# Design review: a minibinder against a Dipteran sugar kinase domain

The target is the carbohydrate kinase FGGY N-terminal domain-containing protein from Diptera, possibly one domain of a longer chain. Kinases of this family transfer phosphate to sugars.

Target sequence: MQSANETYLGLDLSTQKLKAVLLNANLENVAHAEVKFDSDLPEFRTTGGVNAGTAKNEYYVQPVMWIKALDMVLDRIVVQGADLSTVVALSGSAQQHGSLYWS

The site combines a greasy helix (Pro63, Trp66, Ile67, Leu70, Leu74), strands carrying Leu11, Leu13 and Leu90, and a more polar rim around Glu58, Gln96, His97 and Ser99. Asp71 adds a negative charge on the helix.

Everything here about structure and binding is a computed prediction, not a laboratory result.

The starting design is a 77-residue minibinder: VRRRRRRRDDDRVFFTVILDDGRFEIYIFNDDGDFEIEIDKDGRRTSGGDVDDDDFDFVLFFVFFLVEKILEKKRKQ

Predicted complex (target, then binder):
């Protein structure tokens, strides 16, 4: 791992999308991508990134959707010609409250 | 199958992962910055705080999967 080639990956997992940015050692944007849950992963049939629950005002997210979004967003960065092998740190944020259904 | 309710008003959990020579350290904290969890590659928790177990499980699962994907890229490159 070469320090001059070190990169940093940032992620934002929100209600409606997963965003990723790859930064070089000078914190310049090398590549970025996003995956919108409603449009890019329509098989999960979300609206605003969530599925309606069984109770009024209850919503849930399927964890496998987030995993597929992660695969997709990283693929989109690599397709731009970026090199993820140089990543030395990752940071990001994710929603703290959610309904998770495992299948 | 595990079921958990989702609320519209979001609190956020933040994470930072440091990768070094096949090792990794994961730091997780909430919006208030009230605590920090450090987990090494052996799964040892070296710092503690008041973490909601549901949020901890979800964020940790997502972060481990992310770390594994990045480590795969580093080994193939």
């Amino acid at each position: 791992m070469q320090s001059a080639n070190e990169t940093y990956l940032g992620l934002d997992l929100s209600t409606q999308k997963l965003k990723a940015v790859l930064l070089n050692a000078n914190l310049e944007n090398v590549a970025h991508a996003e995956v919108k849950f409603d449009s890019d992963l329509p098989e999960f049939r979300t609206t605003g990134g969530v599925n309606a629950g069984t109770a009024k005002n209850e919503y849930y997210v399927q964890p496998v959707m987030w995993i597929k979004a992660l695969d997709m967003v990283l693929d989109r960065i690599v397709v731009q010609g970026a090199d993820l092998s140089t990543v030395v740190a990752l940071s990001g944020s994710a929603q703290q409250h959610g309904s998770l259904y495992w299948s | 199958v595990r079921r958990r309710r989702r609320r519209r008003d979001d609190d956020r959990v933040f994470f930072t992962v440091i990768l070094d020579d096949g090792r990794f350290e994961i730091y997780i904290f909430n919006d208030d910055g009230d605590f920090e969890i450090e987990i090494d590659k052996d799964g040892r928790r070296t710092s503690g705080g008041d973490v909601d177990d549901d949020d901890f499980d979800f964020v940790l699962f997502f972060v481990f999967f992310l770390v594994e994907k990045i480590l795969e890229k580093k080994r193939k490159q």

Its second strand, from Arg12 to Leu19, pairs with the target's 88–94 strand. Its helix, from about Phe58 to Lys74, lays Phe61, Phe62, Phe65, Leu66 and Ile70 on the greasy surface. Its arginine-rich first strand runs along the rim.

## Tyr5, Phe13, Val18 and Glu19

The first candidate puts tyrosine in place of Arg5, phenylalanine in place of Val13, valine in place of Ile18 and glutamate in place of Leu19. The modelled interface deteriorates, and the starting design remains the current lead. There, Arg5 lies on the target's Glu58, Val13 pairs with Ala94, and Leu19 nestles against Val87, Val88 and Leu90; Ile18 makes only slight contact. The candidate has no dependable predicted placement. Glutamate's charge probably suits that greasy patch poorly, though the four mutations cannot be separated.

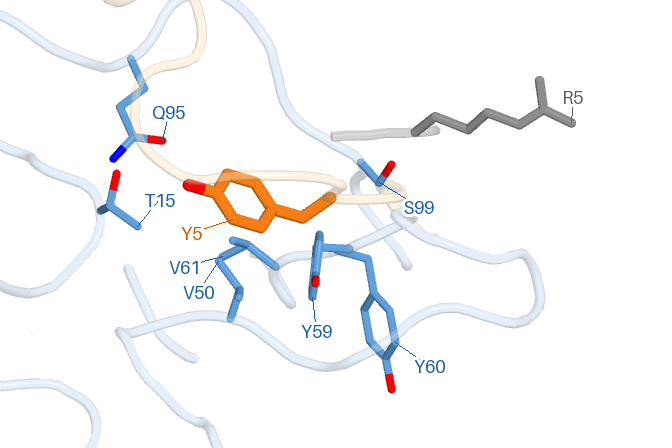
Tyrosine in place of the binder's Arg5, near the target's Tyr59, Val61 and Ser99; the old side chain is gray, the new one orange and the target's residues blue. Each close-up shows one of several predicted models, with close polar atoms joined by dashes; a bond that most other predictions lack is treated as absent in the text.

## Val3, Leu18, Arg69 and Ser77

This candidate has valine in place of Arg3, leucine in place of Ile18, arginine in place of Lys69 and serine in place of Gln77. The modelled interface holds level, so the lead stays. Val3 now rests on the target's Trp66 and Leu100, which Arg3 hardly reached. Arg69 keeps the salt bridge to Asp71, as expected when one positive side chain replaces another. Leu18 remains marginal, and Ser77 loses most of Gln77's contact with Ser85.

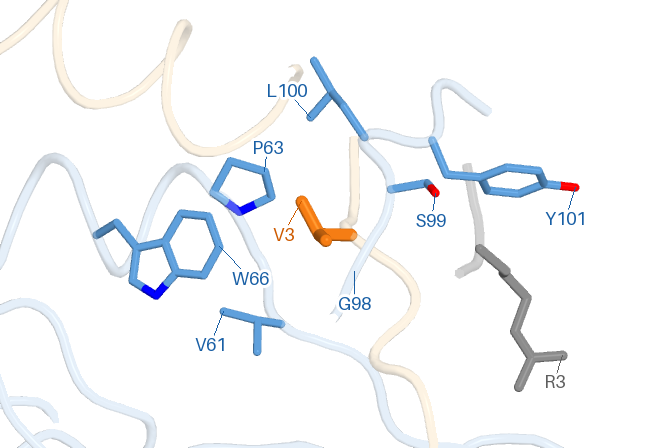
Valine in place of the binder's Arg3, beside the target's Trp66 and Leu100.

## Glu5, Lys7, Lys62 and Leu65

Here glutamate replaces Arg5, lysine replaces Arg7, lysine replaces Phe62 and leucine replaces Phe65. The modelled interface deteriorates, and the lead is unchanged. In the lead, Phe62 fills a pocket lined by the target's Leu13, Leu18 and Leu70, while Phe65 covers Ile67, Leu70 and Asp71. No trustworthy pose survives the changes. Lysine's charge among those leucines is a likely contributor, but not an isolated one.

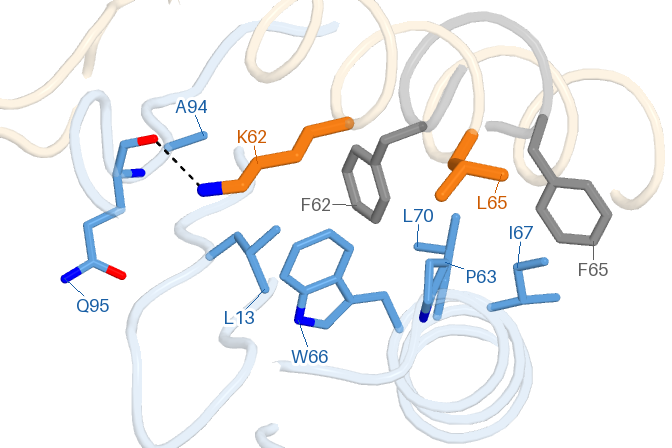
Lysine in place of the binder's Phe62 and leucine in place of Phe65, near the target's Leu13, Ile67 and Leu70.

## Tyr4, Val58, Trp61 and Phe73

The mutations are tyrosine in place of Arg4, valine in place of Phe58, tryptophan in place of Phe61 and phenylalanine in place of Lys73. The modelled interface improves, and this candidate becomes the current lead. Tyr4 settles on the target's Glu58, and Val58 moves from Leu100 to Trp66. Trp61 keeps Ile67 and adds Pro63; Phe73 keeps Leu84 and adds Val78. The larger nonpolar contact along the helix may explain the gain, which belongs to the set as a whole.

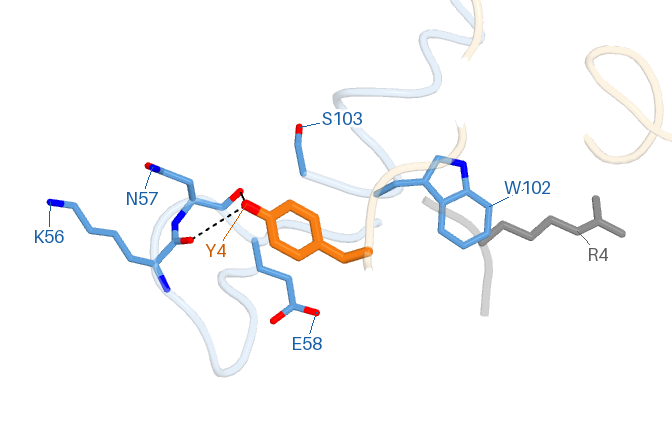
Tyrosine in place of the binder's Arg4, next to the target's Glu58.

## Leu15, Lys58, Met62 and Leu73

This candidate places leucine at Phe15, lysine at Val58, methionine at Phe62 and leucine at Phe73. The modelled interface deteriorates sharply, and the lead stands. Phe15 had covered the target's Ser91, Gly92 and Ser93, Val58 had met Trp66, and Phe62 and Phe73 had filled greasy ground. None of these contacts can now be modelled reliably. Three aromatic rings are lost and a charge arrives opposite Trp66; either could plausibly hurt.

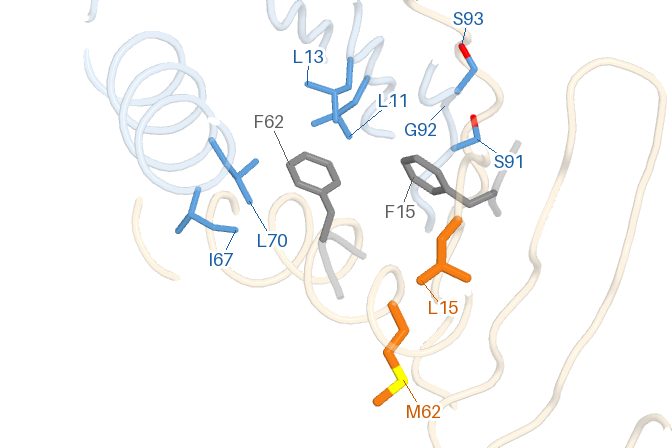
Leucine in place of the binder's Phe15 and methionine in place of Phe62, near the target's Leu13, Leu70 and Gly92.

## Leu2, Tyr5, Thr59 and Asp66

Leucine replaces Arg2, tyrosine replaces Arg5, threonine replaces Val59 and aspartate replaces Leu66. The modelled interface deteriorates sharply, leaving the lead in place. Arg2 had hydrogen-bonded the target's Thr54, and Leu66 had sat among Leu11, Leu70 and Leu90; Arg5 and Val59 contributed little. The binder's predicted position becomes unreliable. Aspartate's charge in the leucine cluster is the most suggestive problem, though it was not tested alone.

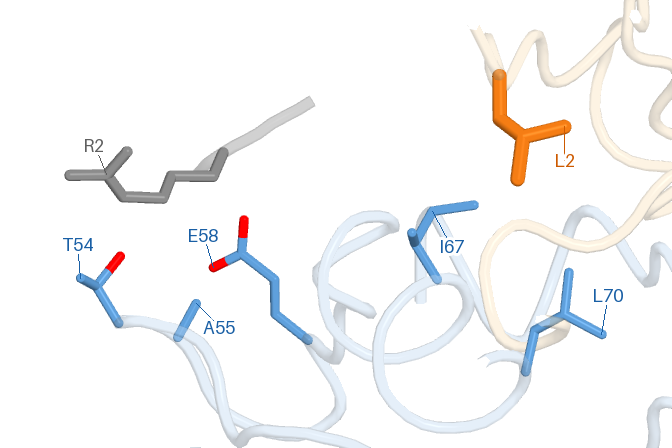
Leucine in place of the binder's Arg2, near the target's Thr54 and Glu58.

## Glu12, Phe66, Tyr69 and Asn74

Now glutamate stands in place of Arg12, phenylalanine in place of Leu66, tyrosine in place of Lys69 and asparagine in place of Lys74. The modelled interface again deteriorates sharply, and the lead is kept. Lys69 had bridged to the target's Asp71, and the side chain of Lys74 had hydrogen-bonded the backbone of Ser85 and Val87. No firm pose remains to show what replaces them. Uncharged tyrosine cannot form that salt bridge, which may be part of the cost.

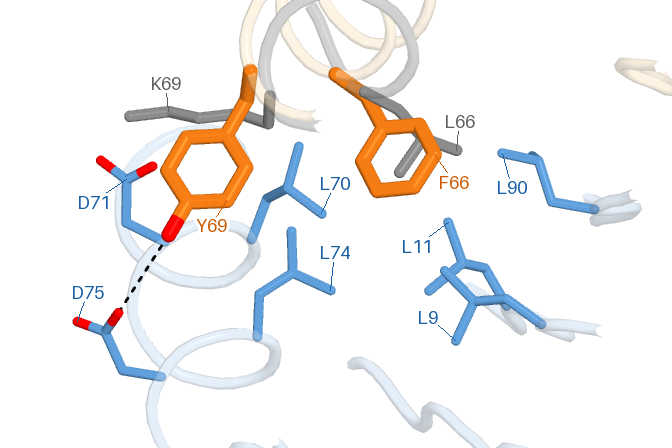
Phenylalanine in place of the binder's Leu66 and tyrosine in place of Lys69, near the target's Leu11, Leu70 and Asp71.

## Leu5, Asn9, Glu11 and Ile13

The set is leucine in place of Arg5, asparagine in place of Asp9, glutamate in place of Asp11 and isoleucine in place of Val13. The modelled interface improves, and the candidate takes over as the current lead. Leu5 goes from grazing Ser99 to resting on the target's Val50 and Tyr59, with a backbone pairing to Tyr59. Ile13 keeps its pairing with Ala94, while Asn9 and Glu11 touch only lightly. A nonpolar side chain probably suits position 5's new surroundings better than arginine, but the credit is shared.

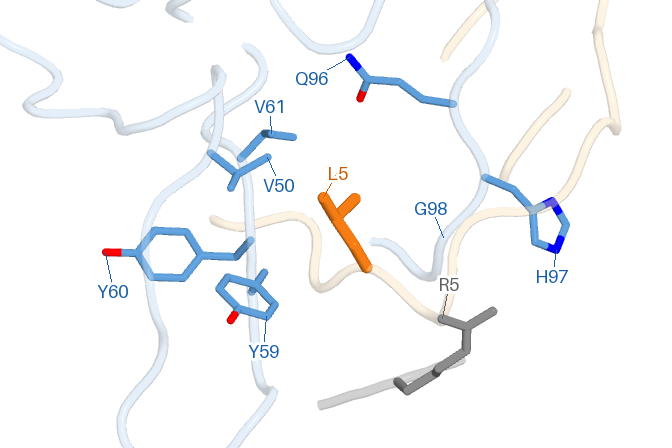
Leucine in place of the binder's Arg5, near the target's Val50 and Tyr59.

## Glu1, Ala63 and Gln65

With glutamate in place of Val1, alanine in place of Val63 and glutamine in place of Phe65, the modelled interface barely shifts, and the lead is retained. Glu1 gives up the target's Pro63 and Trp102 for a faint touch on Gln62. Position 63 has no steady contact either way, and Gln65 still covers Ile67. Lys69 gains contacts with Leu70, Asp71 and Leu74, which may offset the losses.

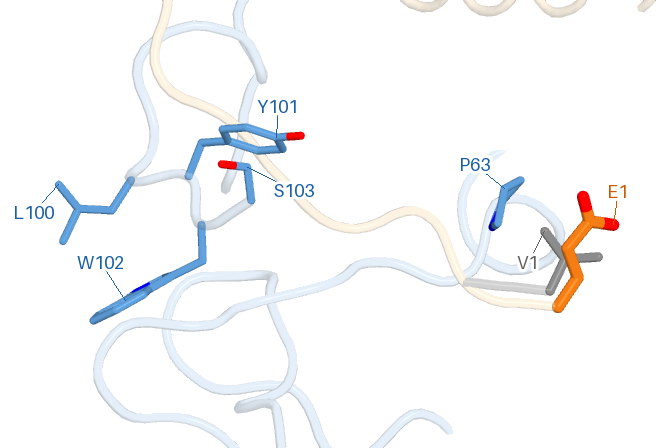
Glutamate in place of the binder's Val1, near the target's Pro63 and Trp102.

## Lys3, Met12, Ile15 and Ala17

Lysine replaces Arg3, methionine replaces Arg12, isoleucine replaces Phe15 and alanine replaces Val17. The modelled interface deteriorates sharply, so the lead holds. Arg3 had spanned the target's Val61, Trp66 and Leu100, Arg12 had hydrogen-bonded Ser93, Phe15 had covered Leu11, and Val17 had met Leu90. The computed pose is no longer dependable. Smaller side chains at 15 and 17 probably leave the strand less well covered.

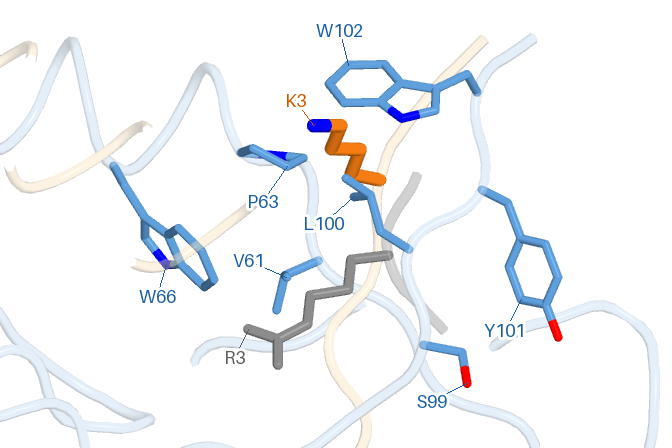
Lysine in place of the binder's Arg3, near the target's Val61, Trp66 and Leu100.

## Lys3, Phe12, Met19 and Ile73

This candidate carries lysine in place of Arg3, phenylalanine in place of Arg12, methionine in place of Leu19 and isoleucine in place of Phe73. The modelled interface deteriorates, and the lead does not change. This time the pose stays readable. Lys3 only skims the target's Val61 and neighbours, losing the backbone pairing there. Phe12 still covers Gln95 but, having no polar group, cannot replace arginine's hydrogen bond to Ser93. Met19 loses Val87, and Ile73 loses Val78. The loss may be spread over all four.

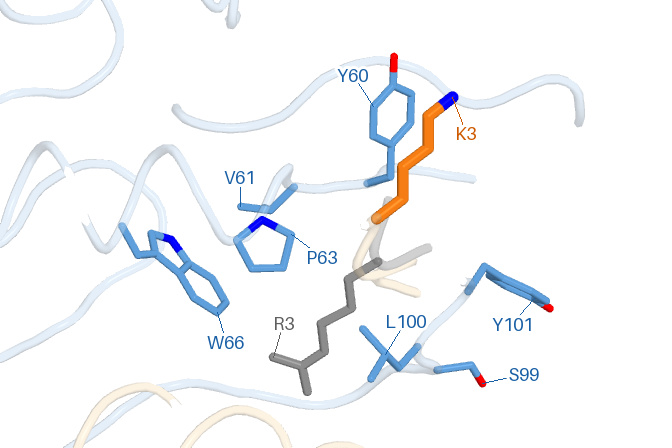
Lysine in place of the binder's Arg3, near the target's Val61, Pro63 and Trp66.

## Tyr14, Asn65 and Tyr66

Tyrosine takes the place of Phe14, asparagine that of Phe65 and tyrosine that of Leu66. The modelled interface deteriorates sharply, and the lead remains. Phe14 had touched the target's Ser93, Phe65 had covered Ile67, and Leu66 had sat between Leu11, Leu70 and Leu90. The model cannot place this version with assurance. Tyrosine is bulkier and more polar than leucine, so position 66 is a reasonable suspect.

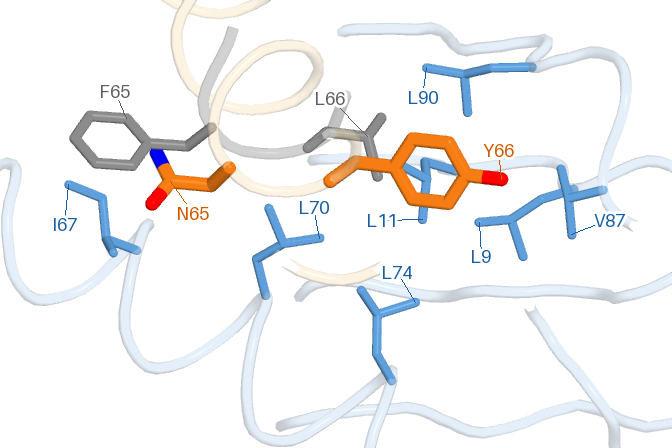
Tyrosine in place of the binder's Leu66 and asparagine in place of Phe65, near the target's Leu11, Ile67 and Leu90.

## Ala3, Ser55, Leu58 and Arg76

The mutations are alanine in place of Arg3, serine in place of Asp55, leucine in place of Val58 and arginine in place of Lys76. The modelled interface is essentially unchanged, and the lead stays. Ala3 keeps the backbone pairing with the target's Val61 but gives up Trp66 and Leu100. Ser55 still hydrogen-bonds the backbone of Gly98, and Leu58 still covers Trp66. Position 76 has no steady contact in either version. Leucine, nonpolar like valine, plausibly fills the same role at 58.

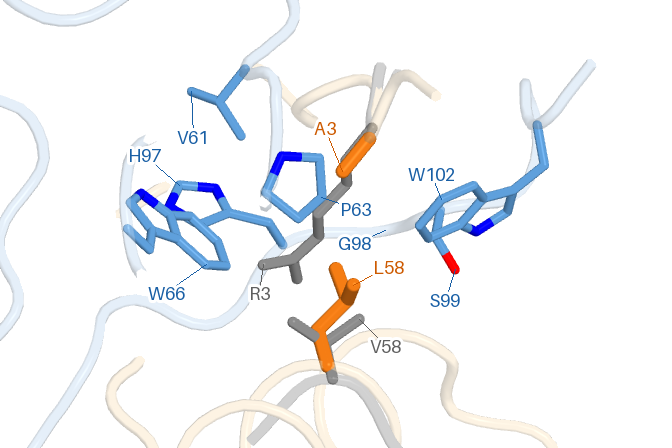
Alanine in place of the binder's Arg3 and leucine in place of Val58, near the target's Val61, Pro63 and Trp66.

## Val3, Thr58 and Gln65

With valine in place of Arg3, threonine in place of Val58 and glutamine in place of Phe65, the modelled interface deteriorates sharply; the lead is kept. The contacts with the target's Val61, Trp66 and Ile67 can no longer be predicted with confidence. Val3 and Gln65 each appeared earlier in sets that held level, so threonine's polarity opposite Trp66 may matter, though the combination itself could be at fault.

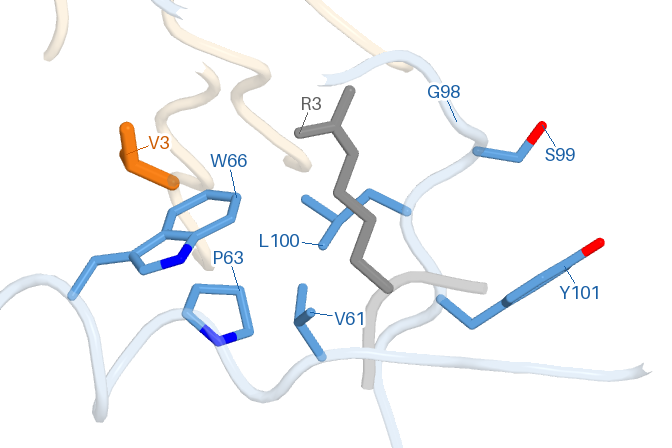
Valine in place of the binder's Arg3, near the target's Val61, Trp66 and Leu100.

## Asn5, Tyr65 and Tyr70

Asparagine replaces Leu5, tyrosine replaces Phe65 and tyrosine replaces Ile70. The modelled interface deteriorates sharply, and the lead survives. Asn5 loses the target's Val50 and Tyr59, merely brushing Ser99 and Leu100. Tyr65 keeps Ile67 and adds Leu70. The side chain of Tyr70 hydrogen-bonds the backbone of Leu84 and Val87, but its contact with Leu90 goes. Polar asparagine is probably a poor substitute for leucine at position 5, where the contact loss is clearest.

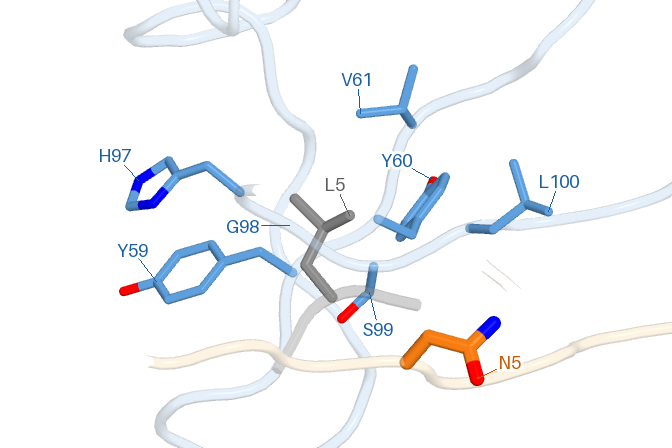
Asparagine in place of the binder's Leu5, near the target's Tyr59, Ser99 and Leu100.

## Ser2, Ser6, Leu15 and Ile73

Here serine replaces both Arg2 and Arg6, leucine replaces Phe15 and isoleucine replaces Phe73. The modelled interface deteriorates sharply, and the lead is unaltered. Arg2 had hydrogen-bonded the target's Tyr60, Arg6 had hydrogen-bonded Ser99, Phe15 had covered Leu11 and Gly92, and Phe73 had met Val78 and Leu84. No credible arrangement is recovered. All four replacements are smaller, so lost coverage is a fair inference.

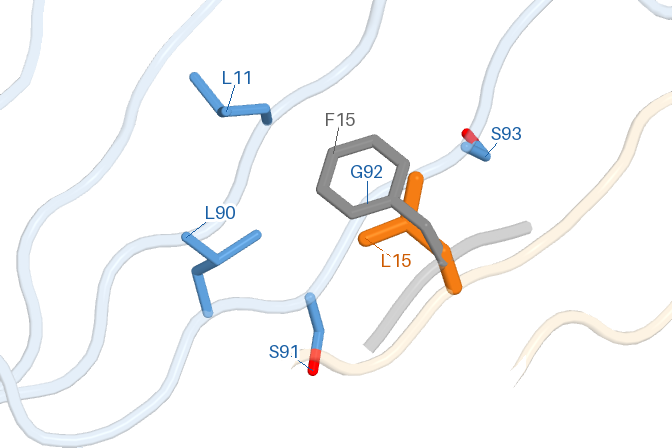
Leucine in place of the binder's Phe15, near the target's Leu11, Ser91 and Gly92.

## Asp6, Pro54 and Ala55

Aspartate replaces Arg6, proline replaces Asp54 and alanine replaces Asp55. The modelled interface improves, and this candidate becomes the current lead. Asp6 exchanges a hydrogen bond to the target's Ser99 for a backbone pairing with Gly98 and contact with Leu100. Pro54 rests on Ser99. Ala55 gives up the hydrogen bond to Gly98 but touches Gln96. Elsewhere, Arg3 gains hydrogen bonds to Ser99 and the backbone of Gln96. The contacts do not show which mutation matters most.

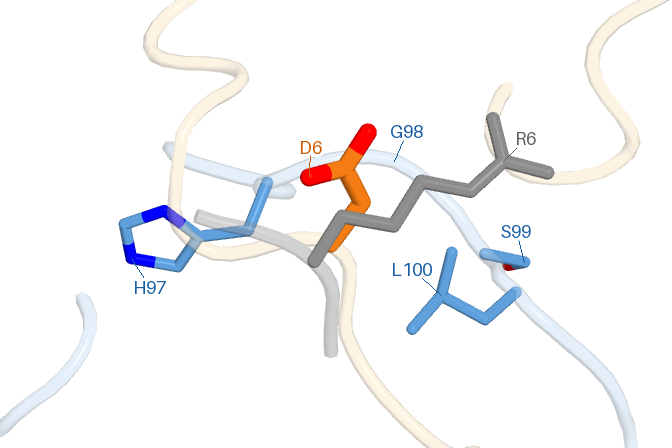
Aspartate in place of the binder's Arg6, near the target's Gly98 and Leu100.

## The overall best design

The candidate with Asp6, Pro54 and Ala55 is the best of the series, and its modelled interface improves greatly on the starting design's.

Final design: VRRYLDRRNDERIFFTVILDDGRFEIYIFNDDGDFEIEIDKDGRRTSGGDVDDPAFDVVLWFVFFLVEKILEFKRKQ

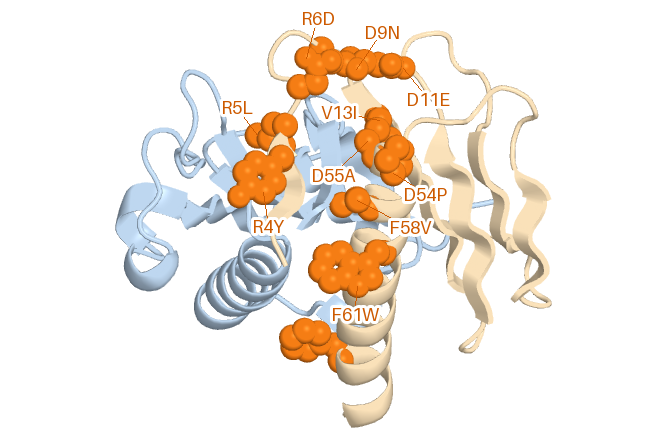
The whole final complex, with the target pale blue, the binder pale orange and the side chains that differ from the start shown as orange spheres.

## What this target wants from a binder

The predictions favor a nonpolar helix face against the target's Trp66, Ile67, Leu70 and Leu90. Leu66 is the clearest position to leave alone: aspartate, phenylalanine and tyrosine all appear only in sharply worse sets. Phe62 likewise has no successful replacement. Position 58 accepts valine or leucine, while lysine and threonine occur only in failing sets. Trp61 and Phe73 arrived with an improvement, and leucine or isoleucine at 73 never accompanied one. Position 65 is less clear, since glutamine held level once and failed once.

A positive charge at 69 is favored opposite Asp71; lysine and arginine both serve. Lys74 is worth keeping for its hydrogen bonds.

On the pairing strand, the predictions favor Phe15, Val17 and Leu19, with isoleucine accepted at 13. At the rim, they favor leucine at 5 over arginine, and tyrosine, glutamate and asparagine there came only with losses. Aspartate at 6 came with a gain. Arg3 is a sensible default, although alanine held level.

The main things to avoid are charge in the leucine-lined pockets and shrinking the aromatic residues. Because nearly every mutation was tested in company, these are leanings, and single changes would be the best way to sharpen them.